Substitutions in a nanobody against RPABC2

The starting design is a 121-residue nanobody (VHH) directed at RPABC2, a subunit shared by RNA polymerases I, II and III.

Target sequence: GEDDDDGGNDVDFGDCNDDEKDLFQVLTPLKEQQPNKERITTPFLTKYERARVLGTRALQISMCAPVMVQLEGQTDPLLIAFKELKAGKIPMIVRRHLPDGTFEDWGIDELIVTE

Starting nanobody: QVQLVETGGGLVQPGGSLRLSCTASGFTLSDYITNWVRQAPGKGLEWLSGISGIGGIIYYADSVKGRFTISRDNAKNTLYLQMNSLQPDDTAVYFCAREADMISGSPFGYWGQGTQVTVSS

Here is the predicted structure of the unmutated complex.
């Protein structure tokens, strides 16, 4: 399940979020970790990020998540996700970790998609 | 193996110009997003400009837009940064960086060693 109270409802690429380990980490009150307001990384969606976003979104669509674009007769989840990506309407956030332990959050609508 | 080697740094007076070069080996520049990033003394990294692999689409950070120009020579597999109207605040180590193509959490997977640019009267 998703957990909105633990740094927001972000979707990490690669299905690496384990509910059990994340829930255990919130046993003690910690200072909230906030994403950096000033972002210093590239505004481009990288090749690897693109592949992960498309794969994750296609899976969501195949599991009946709401689609953010007109289907126009398409039923293939990957093609639908691709249409959403080009329209900038994938409802996902990319989290980028920096060497100093901080992170940046980028909405898909904020990233430059060059494919 | 992927390598990036920056050259062209040096000392320049305010208002001056420099052209930085980044020679890539182990990959083709037109297949990947490549970027210029700098680090001023005592500060964190700052993304300046990038060029996409396919299509050659270019973007700049607001702080350098109009003064810096990124370009790419695919035949030489070399990325360039033309820097005009340099100011003391532009003093930094300048790196070229290629996008990650593996799991890392960082959008930059490969870096050069950097080249020092110093703007001082």
């Amino acid at each position: 399940g998703e957990d909105d109270d633990d740094g927001g409802n972000d979707v990490d690429f690669g299905d690496c979020n384990d509910d059990e380990k994340d829930l255990f980490q919130v046993l003690t009150p910690l200072k909230e970790q906030q994403p950096n307001k000033e972002r210093i990384t590239t505004p481009f969606l990288t090749k690897y990020e693109r592949a992960r976003v498309l794969g994750t979104r296609a899976l969501q669509i195949s599991m009946c998540a709401p689609v953010m674009v007109q289907l126009e007769g398409q039923t293939d989840p990957l093609l639908i996700a691709f249409k959403e990506l080009k329209a900038g309407k994938i409802p996902m956030i990319v989290r980028r970790h920096l060497p100093d332990g901080t992170f940046e959050d980028w909405g898909i609508d904020e990233l430059i998609v060059t494919e | 193996q992927v390598q990036l080697v920056e050259t062209g740094g040096g000392l320049v007076q305010p208002g001056g110009s420099l052209r930085l070069s980044c020679t890539a080996s182990g990959f083709t520049l037109s297949d990947y997003i490549t970027n210029w990033v700098r680090q001023a003394p005592g500060k964190g990294l700052e993304w300046l400009s990038g060029i996409s692999g396919i299509g050659g689409i270019i973007y700049y950070a607001d702080s350098v837009k109009g003064r810096f120009t990124i370009s790419r020579d695919n035949a030489k597999n070399t990325l360039y940064l033309q820097m005009n109207s340099l100011q003391p605040d532009d003093t930094a180590v300048y790196f070229c960086a290629r996008e990650a193509d593996m799991i890392s959490g960082s959008p930059f997977g490969y870096w050069g060693q950097g080249t020092q640019v110093t703007v001082s009267s």

All structures and outcomes here are computed predictions, untested by experiment. Numbering runs sequentially along each chain rather than following an antibody scheme, and residues belong to the nanobody unless marked as the target's.

The nanobody sits across the target loop running from I40 to T46. Framework residue W47 makes a backbone hydrogen bond with target I40 and lies against target T41, T42 and P43. N35 hydrogen-bonds to target T42, while I33 and Y59 meet target F44. CDR2 also reaches target I112 and T114. CDR3 touches the loop, the helix carrying target K47 and Y48, and the strand carrying target R96 and H97.

Each design is built on the best one so far, called the parent sequence, and compared with it.

Design 1. G50→M in CDR2 is paired with D101→Y in CDR3. G50 only grazes target F44, and D101 is similarly marginal at target Y48. For this variant, the predicted affinity declines. No reliable pose emerges, so contacts cannot show whether either larger side chain is responsible.

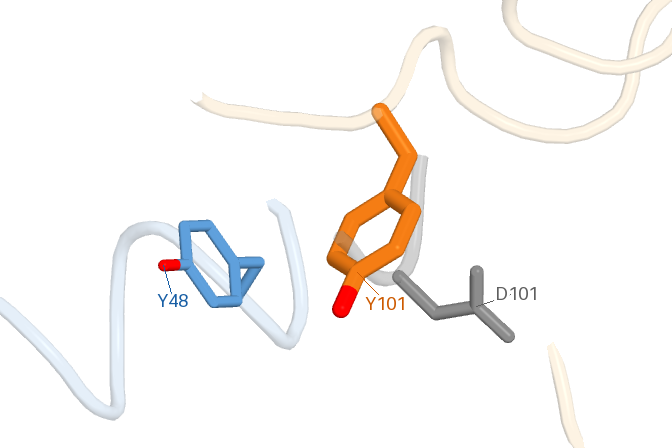
D101→Y near target Y48, overlaid on the parent's pose, with the old side chain gray, the new one orange and the target's residues blue. These views use one predicted model apiece and draw its polar contacts as dashes; the text goes by what most predictions agree on, which may be fewer bonds.

Design 2. Y32→D in CDR1 comes with G50→V. The original residues make only glancing contact, with target K47 and F44 respectively. By the model's reckoning, this is a weaker binder than the parent sequence. Its placement is uncertain. Position 50 may have little room for a side chain, but both methionine and valine arrive alongside another change.

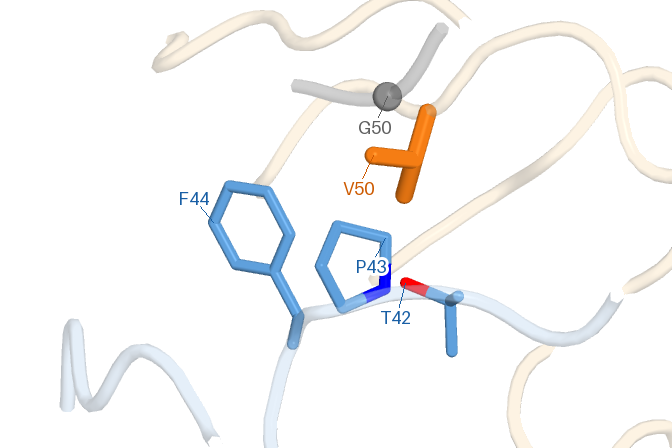
G50→V beside target T42, P43 and F44.

Design 3. The substitutions are Y59→I and D101→N. Y59 rests against target F44 and I112, while D101 just brushes target Y48. Their expected effect is to reduce binding, and the complex has no dependable geometry. Losing an aromatic ring from a hydrophobic patch is a plausible cost, though the lost charge at 101 could also matter.

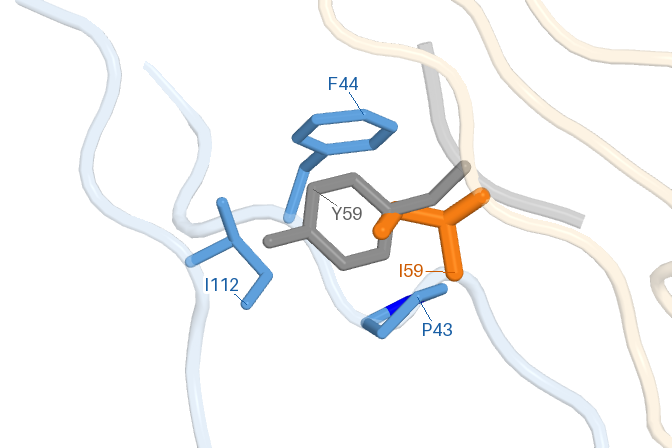
Y59→I with target P43, F44 and I112.

Design 4. S52→M changes a residue touching target T114, and P107→L changes one nestled against target T41, T42 and R96. The variant is predicted to associate less readily than the parent sequence. With no trustworthy pose, the effects of these bulkier residues cannot be separated.

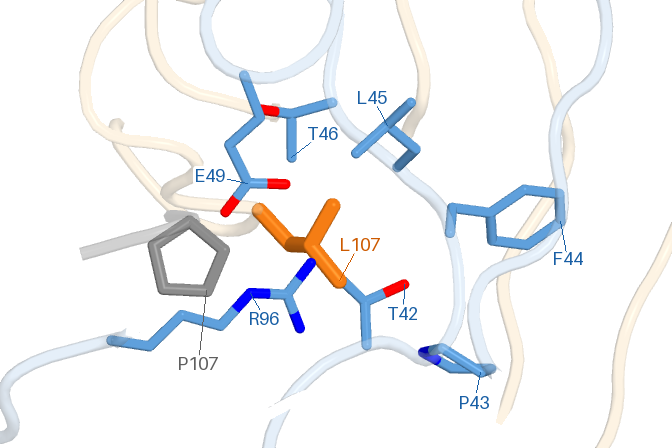
P107→L overlaid on the parent's pose, near target T42 through T46, E49 and R96.

Design 5. D101→Y, at the edge of target Y48, is combined with F108→T, which replaces a ring lying on target T41 and T42. Computed affinity falls, and the binding mode is unresolved. Threonine may cover the loop less well than phenylalanine, but the tyrosine could share the blame. The starting design remains the parent sequence.

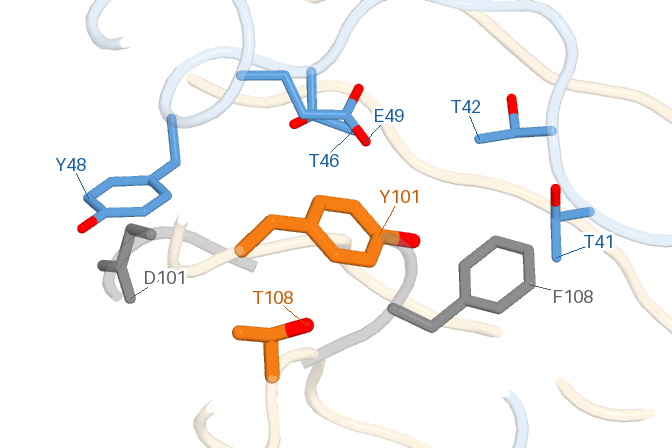
D101→Y and F108→T overlaid on the parent's pose, with target T41, T42, T46, Y48 and E49.

Design 6. I103→P alone replaces the CDR3 isoleucine that leans on target Y48. The model rates this a far stronger binder, and it becomes the parent sequence. Proline touches the same tyrosine, so no new partner explains the gain. Its ring restricts the backbone and often sits well against aromatic faces, so it may hold CDR3 in a shape suited to the target.

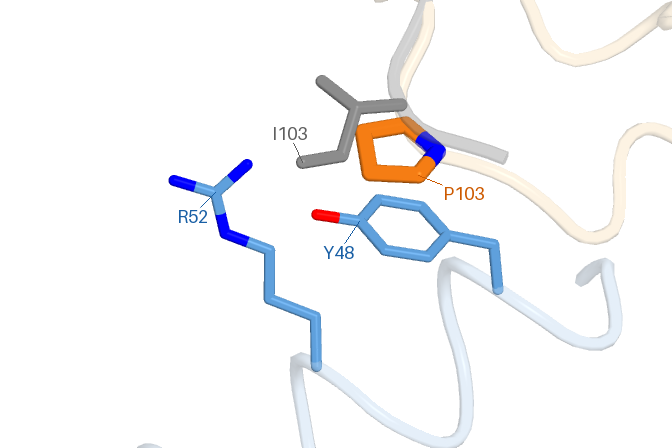
I103→P with target Y48 and R52.

Design 7. P107→L now comes by itself, removing the proline that meets target T41, T42 and R96. The substitution sharply reduces predicted binding. Leucine keeps target T41 and reaches target L98, but gives up the other partners. The backbone hydrogen bond from G105 to target H97 also disappears, and a new one from A100 to target Y48 does not compensate. Proline probably both fits this spot and positions the neighboring backbone against the target strand.

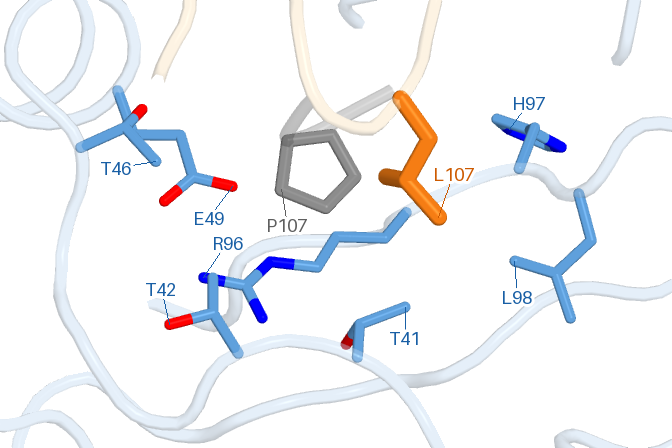
P107→L among target T41, T42, R96, H97 and L98.

Design 8. P103→I restores isoleucine at the contact with target Y48, while F108→N replaces the ring on target T41 and T42. This variant is expected to associate far less readily than the parent sequence, and it cannot be placed with confidence. Undoing the proline could account for much of the loss, leaving the contribution of asparagine unknown.

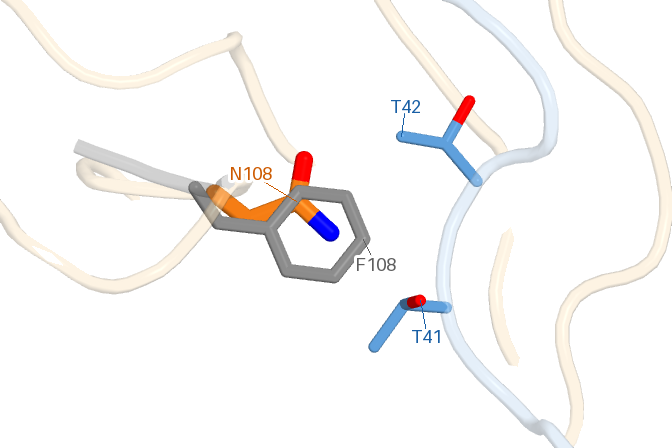
F108→N beside target T41 and T42.

Design 9. F108→L puts a smaller, aliphatic side chain in place of the ring touching target T41 and T42. For this variant, modelled affinity drops. Leucine still reaches target T42 but loses T41. Hydrophobic character alone seems insufficient here, and a broad aromatic side chain probably fits the loop better.

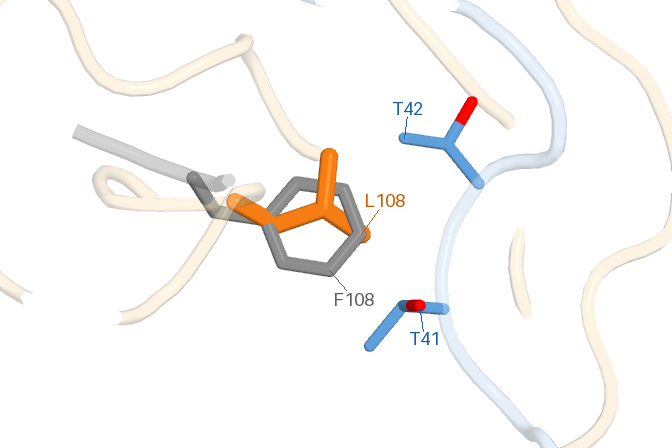
F108→L beside target T41 and T42.

Design 10. E99→F replaces a glutamate that lies against target T46 and K47 and hydrogen-bonds to the latter's backbone. The prediction is a much weaker binder than the parent sequence, with no well-defined pose. A carboxylate can accept a hydrogen bond from an exposed backbone NH at the start of a helix, and it complements a nearby lysine's charge. Phenylalanine lacks that group and adds bulk, which likely explains the loss.

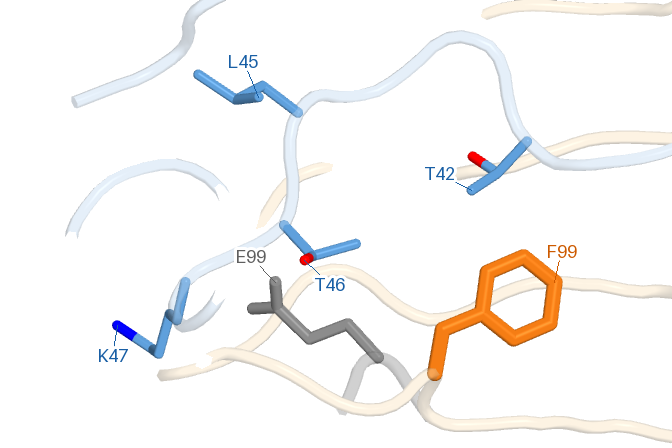
E99→F overlaid on the parent's pose, with target T42, L45, T46 and K47.

Design 11. Y59→F removes the hydroxyl from the ring contacting target F44 and I112. It does essentially nothing to predicted binding. Phenylalanine keeps both partners, suggesting that the ring does the work on this hydrophobic patch. The parent sequence retains Y59.

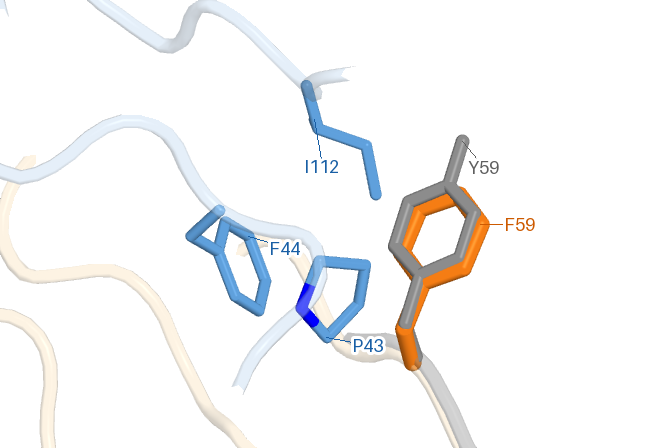
Y59→F with target P43, F44 and I112.

Design 12. I33→L in CDR1 is paired with M102→Y in CDR3. I33 sits against target F44, whereas M102 hardly reaches target Y48. The variant is predicted to associate more readily, and both substitutions join the parent sequence. L33 still meets target F44 and Y102 remains peripheral, so the contacts leave the gain unexplained. Leucine's different branching might fit the ring better, or tyrosine might support CDR3.

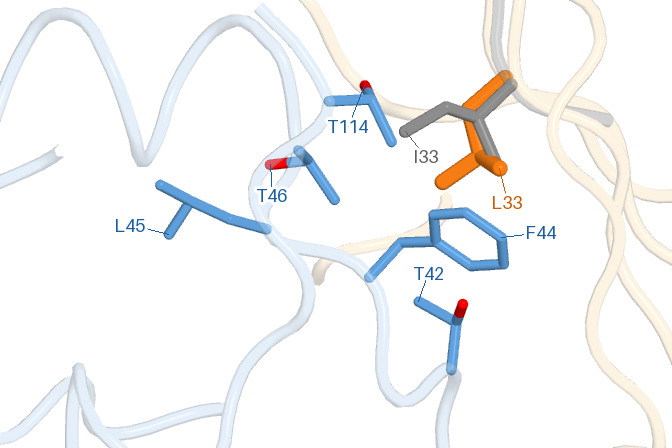
I33→L among target T42, F44, L45, T46 and T114.

Design 13. G105→D adds a side chain where the backbone hydrogen-bonds to target H97, and F108→Y adds a hydroxyl to the ring on target T41 and T42. Computed affinity improves, and both are carried forward. D105 preserves the backbone bond and also rests against target H97. Y108 no longer covers target T41, but stays on target T42 and hydrogen-bonds to its backbone. Each adds an interaction to an existing contact, and either or both could supply the benefit.

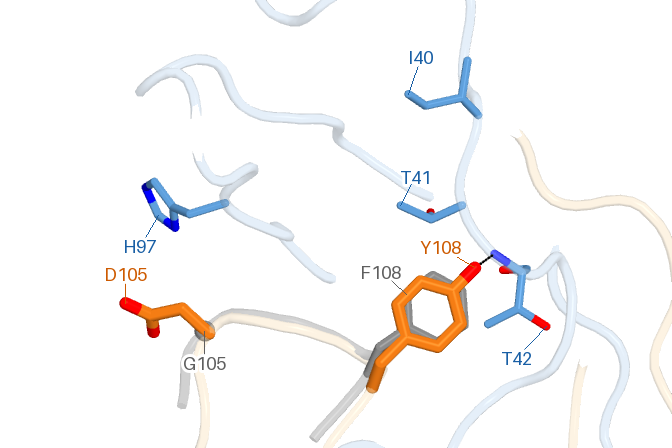
F108→Y and G105→D with target I40, T41, T42 and H97.

Design 14. N35→Q lengthens by one methylene the amide side chain that hydrogen-bonds to target T42. By the model's estimate, this is a far weaker binder than the parent sequence. Glutamine keeps a hydrogen bond and even adds packing against that threonine, so the contacts do not explain the result. With W47, P107 and Y108 gathered around the same target residue, the extra length may cause crowding.

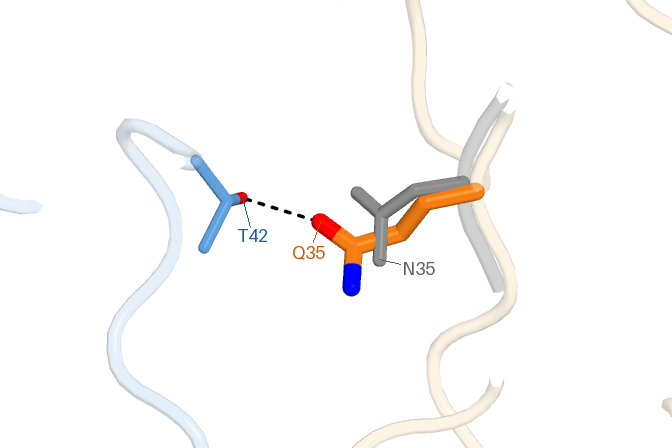
N35→Q beside target T42.

Design 15. D101→W and P103→F place large aromatics in CDR3. In the current parent sequence, D101 lies against target K47, P103 against target Y48, and nearby A100 shares a backbone hydrogen bond with that tyrosine. The pair greatly reduces expected binding. Both new rings keep their predecessors' partners, but the A100 bond is lost. This suggests a shifted loop backbone, without showing which substitution moves it.

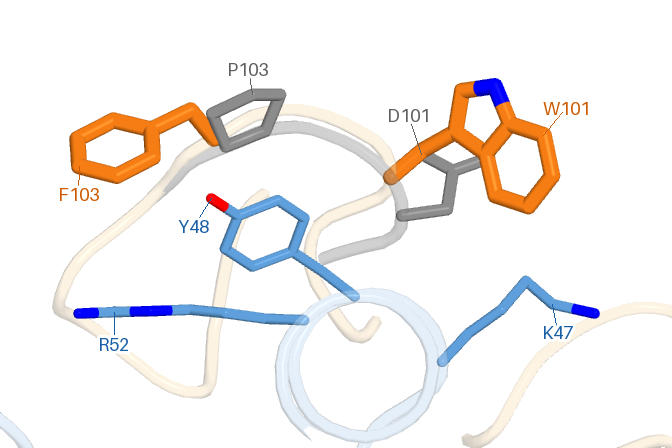
D101→W and P103→F with target K47, Y48 and R52.

Design 16. A100→R alters the residue whose backbone bonds to target Y48, and Y102→E alters one that only skims it. The variant is modelled as associating less readily than the parent sequence. R100 loses the bond and makes just fleeting contact with target K47 and Y48, while E102 stays marginal. A long, positive side chain may sit poorly near the target lysine, although the glutamate cannot be ruled out.

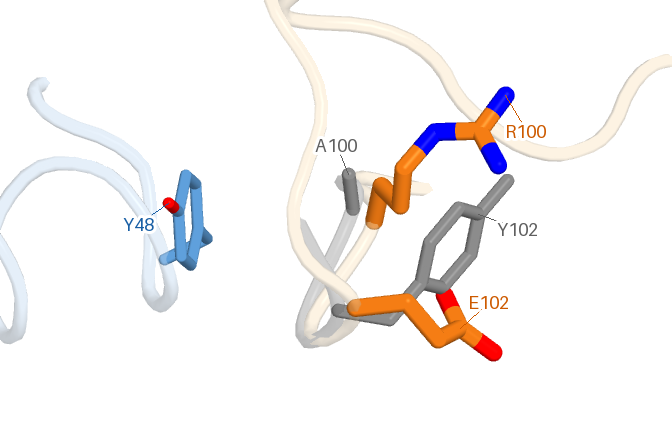
A100→R and Y102→E near target Y48.

Design 17. L33→I returns isoleucine to the contact with target F44, and S52→Y enlarges the serine touching target T114. Predicted affinity declines. Both positions keep their partners, and Y52 gains a hydrogen bond to target E115, but I57 loses its contact with target T114. The tyrosine may displace its CDR2 neighbor, or the reversion may surrender some of the gain in design 12.

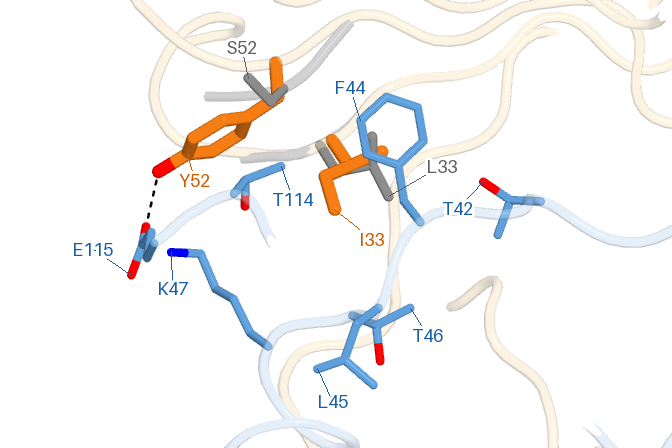
L33→I and S52→Y with target F44, T114, E115 and nearby residues.

Design 18. Y59→F, at the patch formed by target F44 and I112, is combined with P107→T, at the contact with target T41, T42 and R96. The model judges this a much weaker binder than the parent sequence. F59 keeps its partners and adds target P43, whereas T107 retains only target R96. Since Y59→F alone is neutral in an earlier parent, the proline's removal is the likely cause, in agreement with design 7.

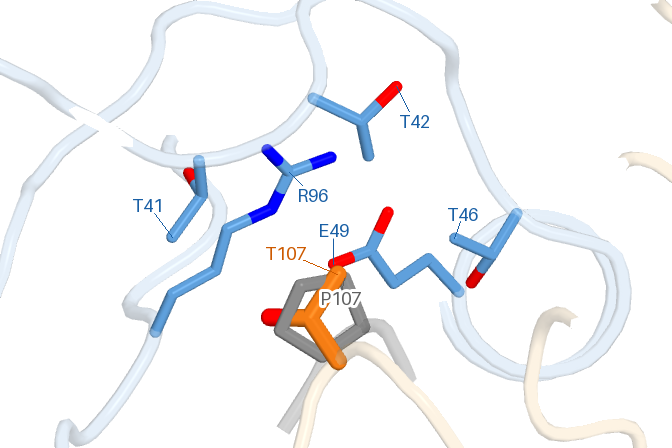
P107→T among target T41, T42, T46, E49 and R96.

Design 19. D101→W by itself replaces the aspartate lying against target K47. Its computed effect is a large reduction in binding. Tryptophan finds no stable contact, A100 loses its backbone bond to target Y48, and P107 comes away from target T42. A small acidic residue probably suits both the neighboring lysine and the loop's shape, which is consistent with the earlier asparagine and tyrosine variants. Tryptophan alone could also account for design 15, so the effect of P103→F remains open.

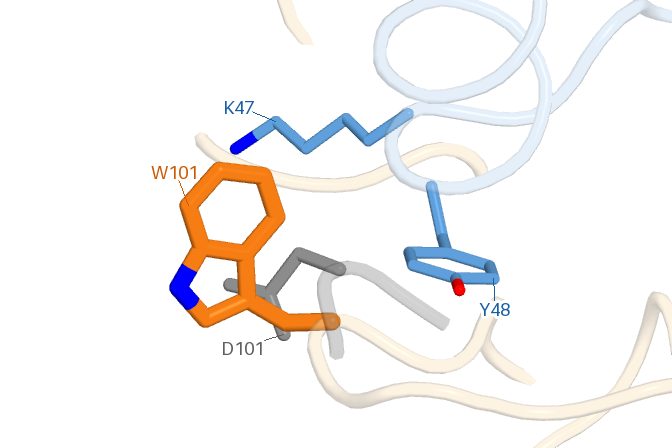
D101→W with target K47 and Y48.

The best sequence overall is design 13, which carries I33→L, M102→Y, I103→P, G105→D and F108→Y. It is predicted to bind far better than the starting design, and its interface is modelled with confidence.

Final nanobody: QVQLVETGGGLVQPGGSLRLSCTASGFTLSDYLTNWVRQAPGKGLEWLSGISGIGGIIYYADSVKGRFTISRDNAKNTLYLQMNSLQPDDTAVYFCAREADYPSDSPYGYWGQGTQVTVSS

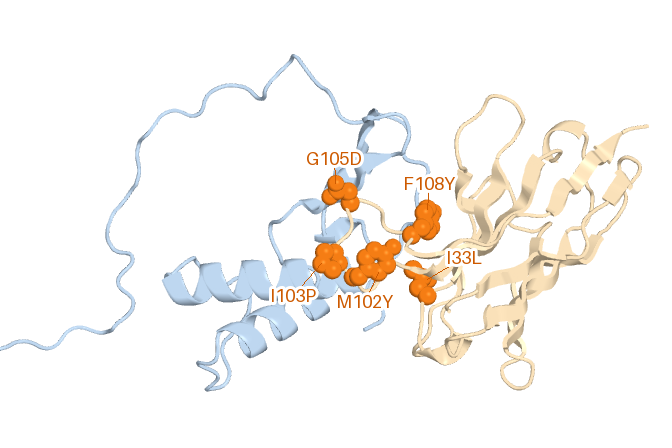
The whole final complex, with the target pale blue, the nanobody pale orange and the side chains that differ from the start as orange spheres.

The predictions favor a close fit around target T42: W47 along the loop, a short amide at 35, proline at 107 and an aromatic ring at 108, where tyrosine can also bond to the target backbone. Target F44 is best served by an aliphatic residue at 33, leucine in the best design, and by either tyrosine or phenylalanine at 59.

At target K47 and Y48, they favor acidic residues at 99 and 101 and proline at 103, the only substitution shown to give a large predicted gain alone. The best design also keeps backbone hydrogen bonds from A100 to target Y48 and from D105 to target H97.

The clearest things to avoid are replacing P107, lengthening N35 and putting bulky aromatics at 99 or 101. Larger residues at 50, 52 and 100 also look unfavorable, though that evidence comes only from paired substitutions. In these models, a new contact tends not to pay when it costs existing packing or backbone bonds.